# Shaping a helical minibinder for a cyclophilin-like fold protein

A face built largely of β-strands, with exposed aromatic rings among acidic and amide side chains, poses a double problem: a binder must cover the rings without stranding the polar groups beside them. Here that face belonged to a cyclophilin-like fold protein from Eubacteriales.

Target sequence: MKALTSMLLWFFLLPCMVSCTKPAETPPDPTPPSQTTQPEQDPQEPEQEEPSMQNNFYITAGGQTFTARFENNSSADALRQLLSQGDLTVDMSDYGDFEKVGNLGQSLPTNDQSITTQPGDVILYQGNSITIYYGTNTWSFTRLGKIENATREGLLQALGEGDVQVTFSLTPAQN

Starting 66-residue minibinder: QGEEERAQAVADLRRLMEQRGASEDMIEDVTGRLQQRLAEASDEEIGKVAESHVRFVEFLARQMQQ

Backbone model:
């Protein structure tokens, strides 16, 4: 005994309301007043967006401090929360002539996407490794942020060619 | 040809990761990274690219031992 119930597809019997014949509507407008029009302009603008949330973080290495912007995702939110508890100093190793990578010591949520990196990309790899890219690589990564105005050369001046200690913070380093 | 050298580099990295007790998911991720990077590399770059991934696996292995 087999009960094979077929799906019922309802046909769209939609009469298309594609009528674009707008009735010519020429309401007899009153003669426009010739009076001086009071400026009805209500300049309710320049409303300043007051960003009360922390959108930047700072990366310090080699006596230099870079400004980075957080990505807008839950992974970056978790990094922001982590940094709100104190600065994070990471021992980072160089790999592949395009990245520095270090262990966060804990896992953050991931939002992996196919990403081709650029200099200044701050990436979460496998939930527990933080990376700073100074070159290009394409893989499944989670973006945490991006260093402003980054170049390969500028990054390598601070990071060097080998291992480097990097400090991540919500406040810029005071020199 | 360089295609056989590329395949050997990937196989060698997989074997290294198996010896280090990496999970199957991690092996597939890291060898996939290597494969993609090797596809972009010239034949002269194969050894450099492979060596960088060996060092990356050693970094990952140290993290798992802590």
């Amino acid at each position: 005994m087999k009960a094979l119930t077929s799906m019922l597809l309802w046909f769209f019997l939609l009469p298309c309301m594609v009528s674009c014949t707008k009735p010519a509507e020429t309401p007899p407008d009153p003669t426009p007043p010739s009076q001086t029009t009071q400026p009805e302009q209500d300049p309710q603008e320049p409303e300043q967006e007051e960003p009360s949330m922390q959108n930047n973080f700072y990366i310090t290495a080699g006596g230099q401090t870079f400004t980075a912007r957080f990505e807008n995702n839950s992974s970056a939110d978790a990094l922001r929360q982590l940094l709100s508890q104190g600065d994070l100093t990471v021992d980072m190793s160089d790999y592949g002539d395009f990245e520095k990578v270090g262990n966060l010591g804990q896992s953050l949520p991931t939002n992996d996407q196919s990403i081709t990196t650029q200099p200044g990309d701050v990436i979460l790899y496998q939930g527990n490794s933080i990376t700073i890219y100074y070159g290009t690589n394409t893989w499944s990564f989670t973006r945490l942020g991006k260093i402003e105005n980054a170049t390969r050369e500028g990054l390598l001046q601070a990071l060097g060619e080998g291992d480097v200690q990097v400090t991540f913070s919500l406040t810029p380093a005071q020199n | 040809q360089g295609e056989e050298e590329r395949a050997q580099a990937v196989a060698d990295l997989r074997r290294l990761m198996e010896q280090r007790g990496a999970s199957e998911d991690m092996i597939e991720d890291v060898t996939g990274r290597l494969q993609q990077r090797l596809a972009e590399a010239s034949d002269e770059e194969i050894g450099k690219v492979a060596e960088s991934h060996v060092r990356f696996v050693e970094f990952l292995a140290r993290q798992m031992q802590q």

Every structure and outcome here was computed, and none was measured. Each round modified the baseline, the best design up to that point. Residues numbered up to 66 are the binder's, and all higher numbers are the target's.

## Tyrosine in place of Arg33, histidine in place of Leu60

Arg33, on binder helix 2, formed a salt bridge with target Glu99 and lay against Tyr125, Trp139 and Phe141. Leu60, on helix 3, had no steady partner. The pair of substitutions was predicted to weaken binding greatly and was dropped. No reliable pose emerged, leaving the cause unresolved.

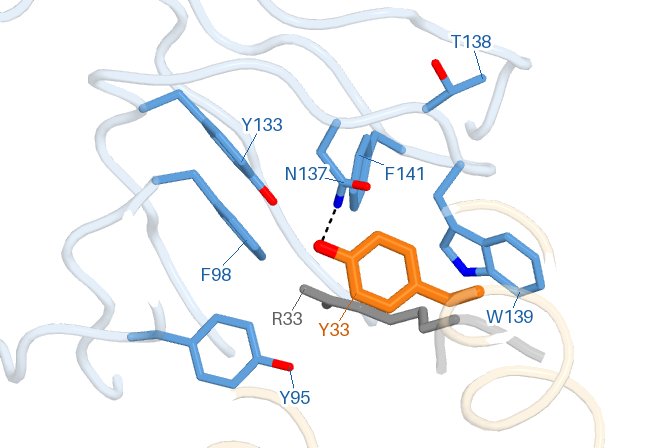
Tyrosine (orange) in place of Arg33 (gray), with target residues including Tyr95, Trp139 and Phe141 in blue. These views use one predicted model apiece and draw its polar contacts as dashes; the description keeps to bonds found in a majority of the models.

## Phenylalanine in place of Ser52, glutamine in place of Arg55, leucine in place of Phe59

On helix 3, Ser52 grazed target Tyr95 and Gly96, Arg55 met Tyr95 through packing and a backbone hydrogen bond, and Phe59 covered Tyr95, Val101 and Gly102. The modelled interaction got weaker, so the baseline stood. The variant's placement was uncertain, perhaps because three neighbours of Tyr95 changed together.

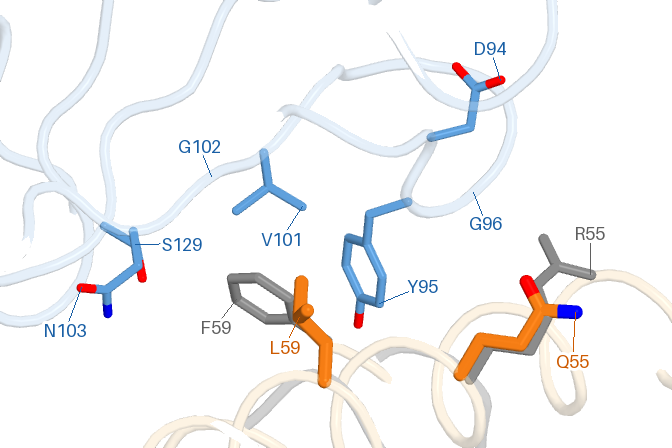
Leucine in place of Phe59 and glutamine in place of Arg55, near target Tyr95 and Val101.

## Alanine in place of Val30, leucine in place of Phe56, methionine in place of Phe59

Val30, on helix 2, brushed target Tyr125. Both phenylalanines rested on Tyr95 and Val101, with Phe56 also reaching Tyr125 and Phe59 reaching Gly102. This variant was predicted to bind far more tightly and became the baseline.

Ala30 skimmed Tyr125 and Gln126, Leu56 kept Tyr95 and Val101, and Met59 kept Val101 and Gly102. Arg33 gained hydrogen bonds to Tyr133 and Asn137, while binder Arg37 traded one to the Thr136 backbone for one to Tyr95. Smaller side chains may have let the helices settle better, although no single substitution could be credited.

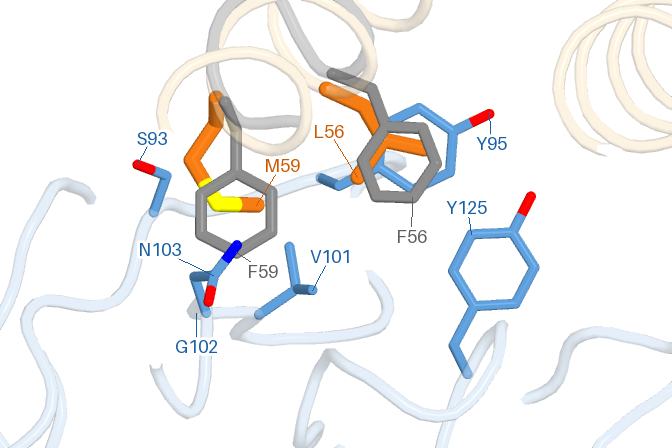
Methionine in place of Phe59 and leucine in place of Phe56, near target Tyr95 and Val101, with the old binder overlaid on the new pose.

## Asparagine in place of Asp29, phenylalanine in place of Arg37, arginine in place of Leu56

On helix 2, Asp29 hydrogen-bonded to target Tyr125, Gln126 and Trp139, while Arg37 bonded to Tyr95 and leaned on Phe98. Leu56 covered Tyr95 and Val101. Predicted binding weakened sharply, and the variant was discarded without a credible pose. Putting a charge on a nonpolar patch and removing hydrogen-bonding groups were both plausible costs.

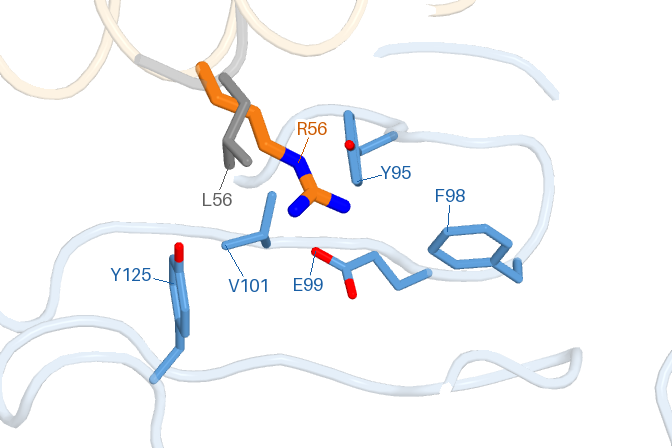
Arginine in place of Leu56, overlaid on the earlier pose beside target Tyr95 and Val101.

## Leucine in place of Met26, lysine in place of Gln36, histidine in place of Lys48

On helix 2, Met26 grazed target Gln126, and Gln36 bonded to the Thr138 backbone and touched Trp139. Lys48, on helix 3, brushed Asp97. Predicted binding was essentially unchanged, and the baseline stayed. Leu26 sat against Gln126 and Lys36 against Thr138 and Trp139, but His48 had no steady partner and Arg33 lost its Asn137 bond. Gains and losses may have cancelled.

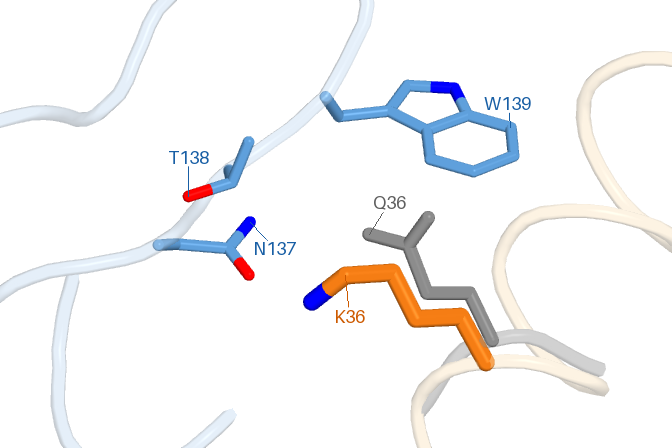
Lysine in place of Gln36, beside target Asn137, Thr138 and Trp139.

## Serine in place of Gly32, phenylalanine in place of Leu60

Gly32, on helix 2, lightly touched target Trp139, and Leu60 now rested on Tyr125. These substitutions were predicted to weaken binding severely and were not kept. No dependable pose was found; added bulk at either position may have crowded an aromatic ring.

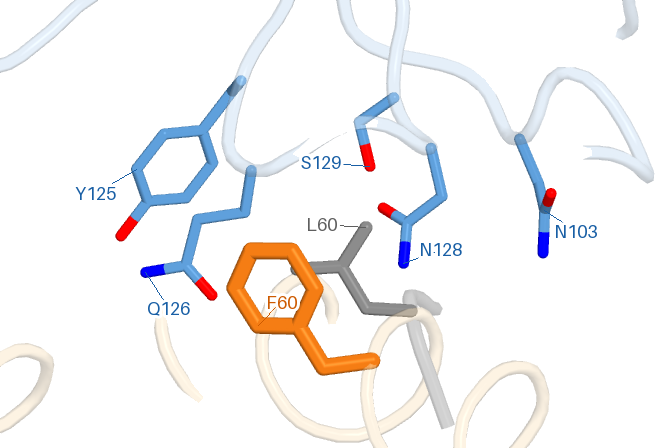
Phenylalanine in place of Leu60, near target Tyr125 and Gln126.

## Serine in place of Asp29, isoleucine in place of Leu56

Asp29 bonded to target Tyr125, Gln126 and Trp139, and Leu56 lay on Tyr95 and Val101. The modelled interaction got much weaker, leaving the baseline unchanged. The pose was uncertain, but serine was possibly too short to reach aspartate's partners, and β-branched isoleucine suits helices less well than leucine.

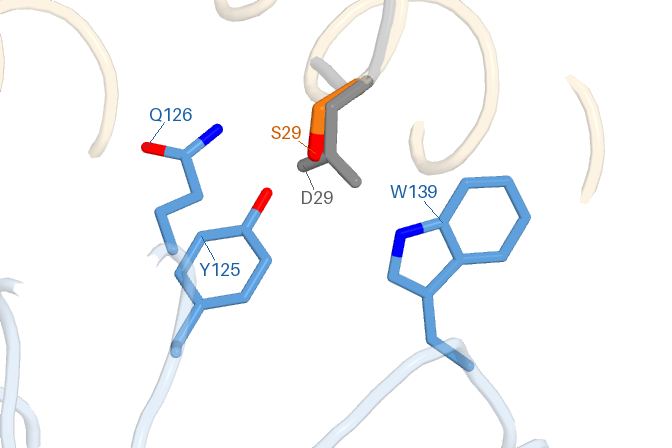
Serine in place of Asp29, overlaid on the earlier pose beside target Tyr125, Gln126 and Trp139.

## Threonine in place of Ala30, phenylalanine in place of Arg33, isoleucine in place of Leu56

Ala30 skimmed target Tyr125 and Gln126, Arg33 bonded to Glu99, Tyr133 and Asn137, and Leu56 covered Tyr95 and Val101. Predicted to bind far more weakly, the variant was set aside. Thr30 bonded to Gln126 and Ile56 kept leucine's partners, but Phe33 offered only packing. Arg37 also lost its Tyr95 bond, and Leu60 its Tyr125 contact. These losses probably outweighed the new bond.

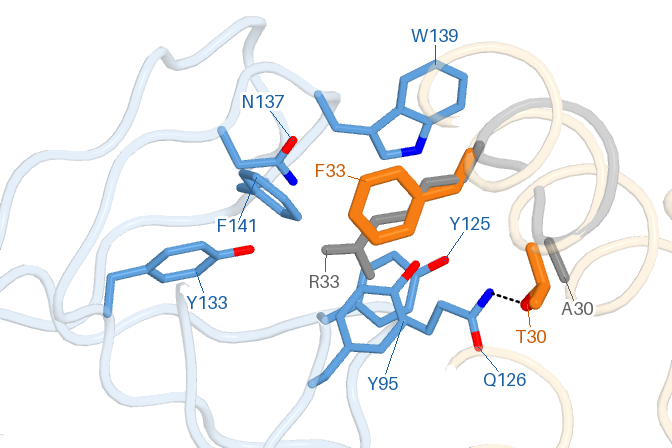
Phenylalanine in place of Arg33 and threonine in place of Ala30, near target Tyr125, Gln126 and Trp139.

## Serine in place of Asp29, phenylalanine in place of Gln36, phenylalanine in place of Met59

Asp29 bonded to target Tyr125, Gln126 and Trp139, and Gln36 to the Thr138 backbone, while Met59 lay over Val101 and Gly102. This round weakened predicted binding greatly and was discarded. No trustworthy pose remained, possibly because helix 2 had lost polar anchors.

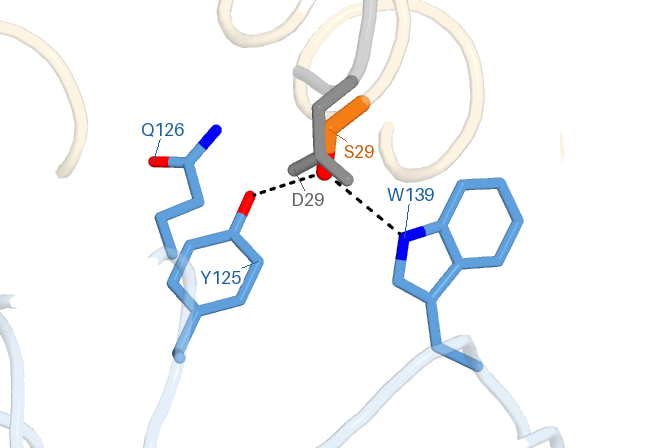
Serine in place of Asp29, with target Tyr125, Gln126 and Trp139.

## Lysine in place of Arg33, arginine in place of Ser52

Arg33 linked target Glu99, Tyr133 and Asn137, and Ser52 sat against Tyr95. The modelled interaction became far weaker, so the baseline held. The binder could not be placed reliably. Lysine keeps arginine's charge but lacks its flat, hydrogen-bonding head, and position 52 may have had little spare room.

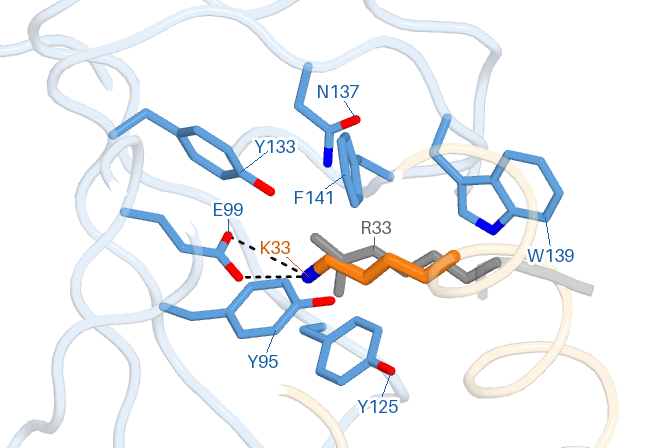
Lysine in place of Arg33, near target Glu99, Tyr133 and Asn137.

## Phenylalanine in place of Arg33

Arg33 combined its polar bonds with packing against target Tyr125, Trp139 and Phe141. This substitution alone was predicted to weaken binding greatly and was rejected. Phe33 touched Tyr95, Tyr125, Asn137 and Trp139 but made no polar bond, suggesting that a bare ring was insufficient in this partly polar niche.

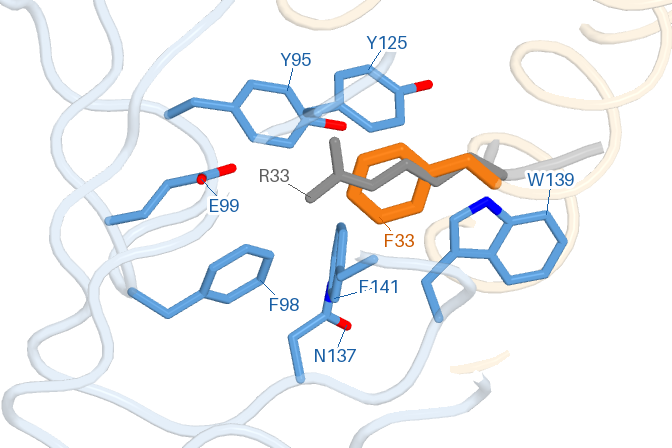
Phenylalanine in place of Arg33, among target Tyr95, Glu99, Tyr125 and Trp139.

## Leucine in place of Ala30

Ala30 made only glancing contact with target Tyr125 and Gln126. The variant was predicted to bind much more weakly, and alanine stayed. Leu30 merely brushed Tyr95 and Tyr125. Arg33 gained packing against Tyr95 but lost its Asn137 bond, Arg37 lost its Tyr95 bond, and Leu60 left Tyr125. The larger side chain probably shifted the helices on the target.

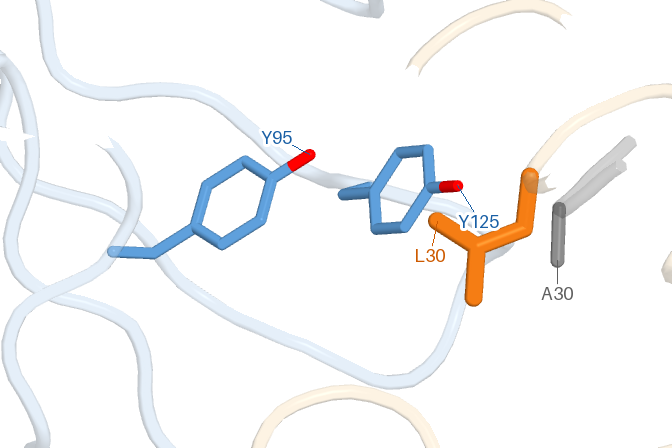
Leucine in place of Ala30, beside target Tyr95 and Tyr125.

## Threonine in place of Asp29, lysine in place of Arg33, glutamate in place of Ser52

Asp29 and Arg33 supplied polar bonds around target Tyr125 and Trp139, while Ser52 touched Tyr95. Predicted binding weakened steeply, and nothing was carried forward. With no convincing pose, disruption of that polar network was only a likely explanation.

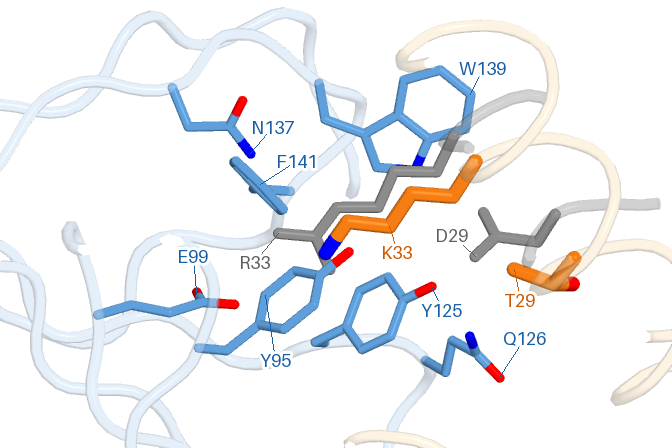
Lysine in place of Arg33 and threonine in place of Asp29, near target Glu99, Tyr125 and Trp139.

## Glutamate in place of Arg33, valine in place of Leu56

Arg33 paired with target Glu99, and Leu56 covered Tyr95 and Val101. The modelled interaction got far weaker, and the baseline remained. No clear pose formed. Glutamate may have repelled Glu99, and valine may have fallen short of leucine's partners.

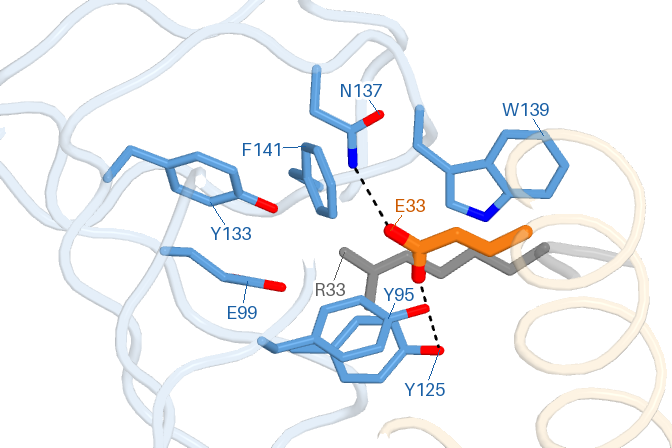
Glutamate in place of Arg33, near target Glu99, Tyr133 and Trp139.

## Leucine in place of Ser52, tyrosine in place of Leu60

Ser52 rested on target Tyr95, and Leu60 on Tyr125. Enlarging both was predicted to weaken binding severely, so neither substitution was kept. The placement was unreliable, perhaps because helix 3 could no longer approach these tyrosines.

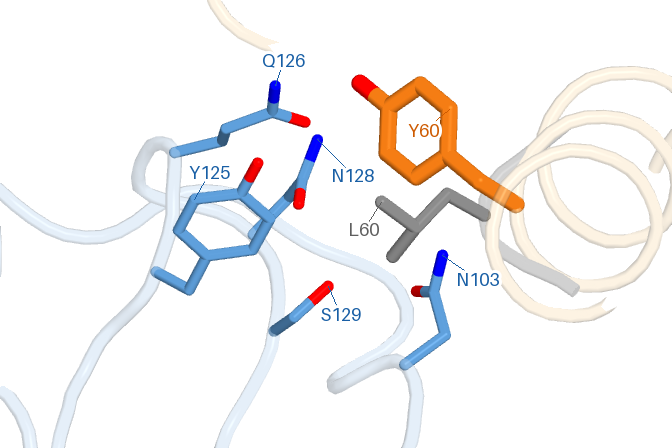
Tyrosine in place of Leu60, overlaid on the earlier pose beside target Tyr125 and Gln126.

## Tyrosine in place of Arg33

Arg33 still held its salt bridge to target Glu99 and its bonds to Tyr133 and Asn137. The substitution was predicted to strengthen binding and entered the baseline.

Tyr33 nestled among Tyr95, Tyr125, Trp139 and Phe141 and hydrogen-bonded to Asn137. Binder Met26 gained a backbone bond to Gln126, and Gln63 gained contact with Gln106. The contrast with phenylalanine suggested that the hydroxyl mattered, while the salt bridge was dispensable. The first round's loss therefore probably involved His60 or the different baseline.

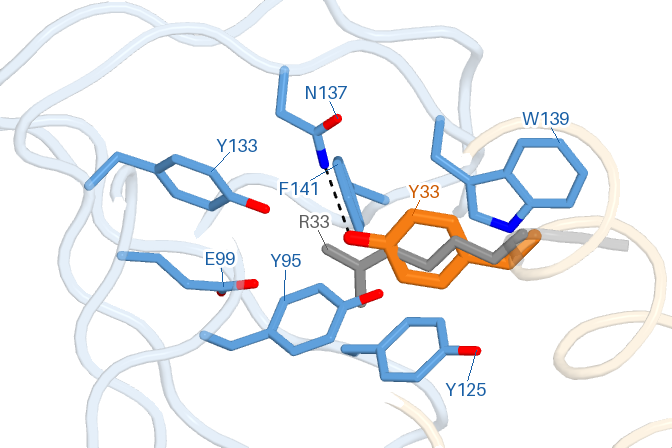
Tyrosine in place of Arg33, among target Tyr95, Tyr125, Asn137 and Trp139.

## Asparagine in place of Gln36, arginine in place of Leu60, phenylalanine in place of Gln63

Gln36 bonded to the target's Thr138 backbone, and Leu60 covered Tyr125 and Gln126. Gln63, on helix 3, bonded to the Gln106 backbone and touched Asn128. The variant was predicted to bind far more weakly and was dropped. Asn36 only touched Trp139, Arg60 bonded to Gln126 but left Tyr125, and Phe63 lay on Asn103. Met26 also lost Gln126. The forfeited backbone bonds and packing probably both contributed.

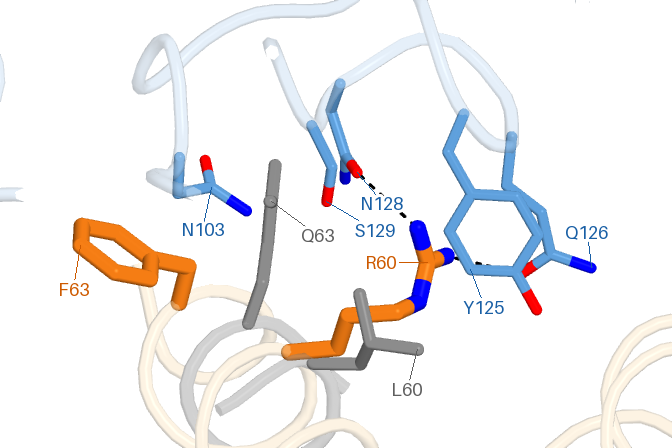
Phenylalanine in place of Gln63 and arginine in place of Leu60, near target Asn103 and Gln126, with the old binder overlaid on the new pose.

## Leucine in place of Met26, lysine in place of Gln36

Met26 met target Gln126 through packing and a backbone bond, while Gln36 bonded to the Thr138 backbone and touched Trp139. The modelled interaction got stronger, and both substitutions were kept.

Leu26 retained only the packing against Gln126. Lys36 preserved glutamine's contacts and added an Asn137 bond and packing against Thr138, possibly explaining the gain. The same pair had made no clear difference alongside His48 and Arg33, so its effect apparently depended on context.

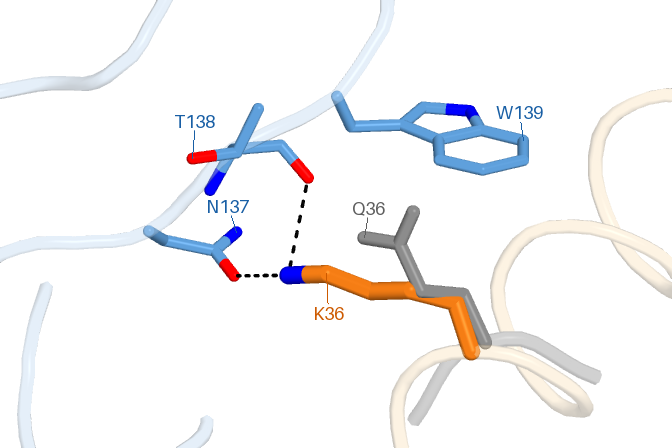
Lysine in place of Gln36, with target Asn137, Thr138 and Trp139.

## The resulting design and what the predictions favored

The best design carried Leu26, Ala30, Tyr33, Lys36, Leu56 and Met59, and was predicted to bind far more tightly than the start, with a confidently modelled interface.

Final sequence: QGEEERAQAVADLRRLMEQRGASEDLIEDATGYLQKRLAEASDEEIGKVAESHVRLVEMLARQMQQ

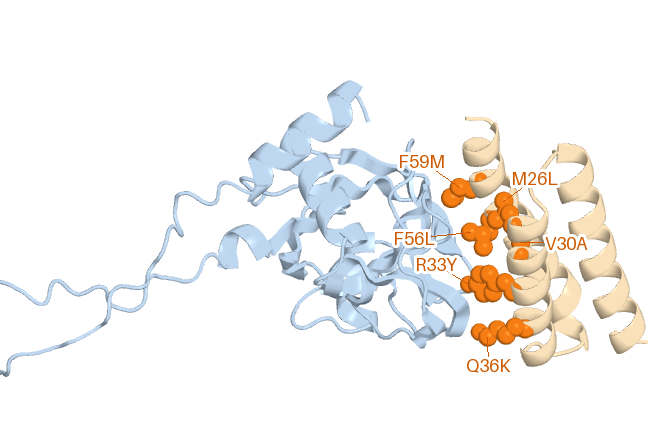
The final complex, with the target pale blue, the binder pale orange and side chains that differ from the start as orange spheres.

On helix 2, the predictions favored hydrogen bonding around the target's rings: Asp29 to Tyr125, Gln126 and Trp139, Lys36 to Asn137 and the Thr138 backbone, and Arg37 to Tyr95. Position 33 fared best with tyrosine, which both packed and bonded, and position 30 with a small alanine. On helix 3, they favored nonaromatic, hydrophobic Leu56, Met59 and Leu60 across target Tyr95, Val101 and Tyr125, flanked by small Ser52 and polar Gln63.

The clearest things to avoid, each tested alone, were phenylalanine at 33 and leucine at 30. Replacing Asp29, enlarging 52 or 60, and placing charged or β-branched residues at 56 also accompanied weaker predicted binding, although these were only tried alongside other substitutions.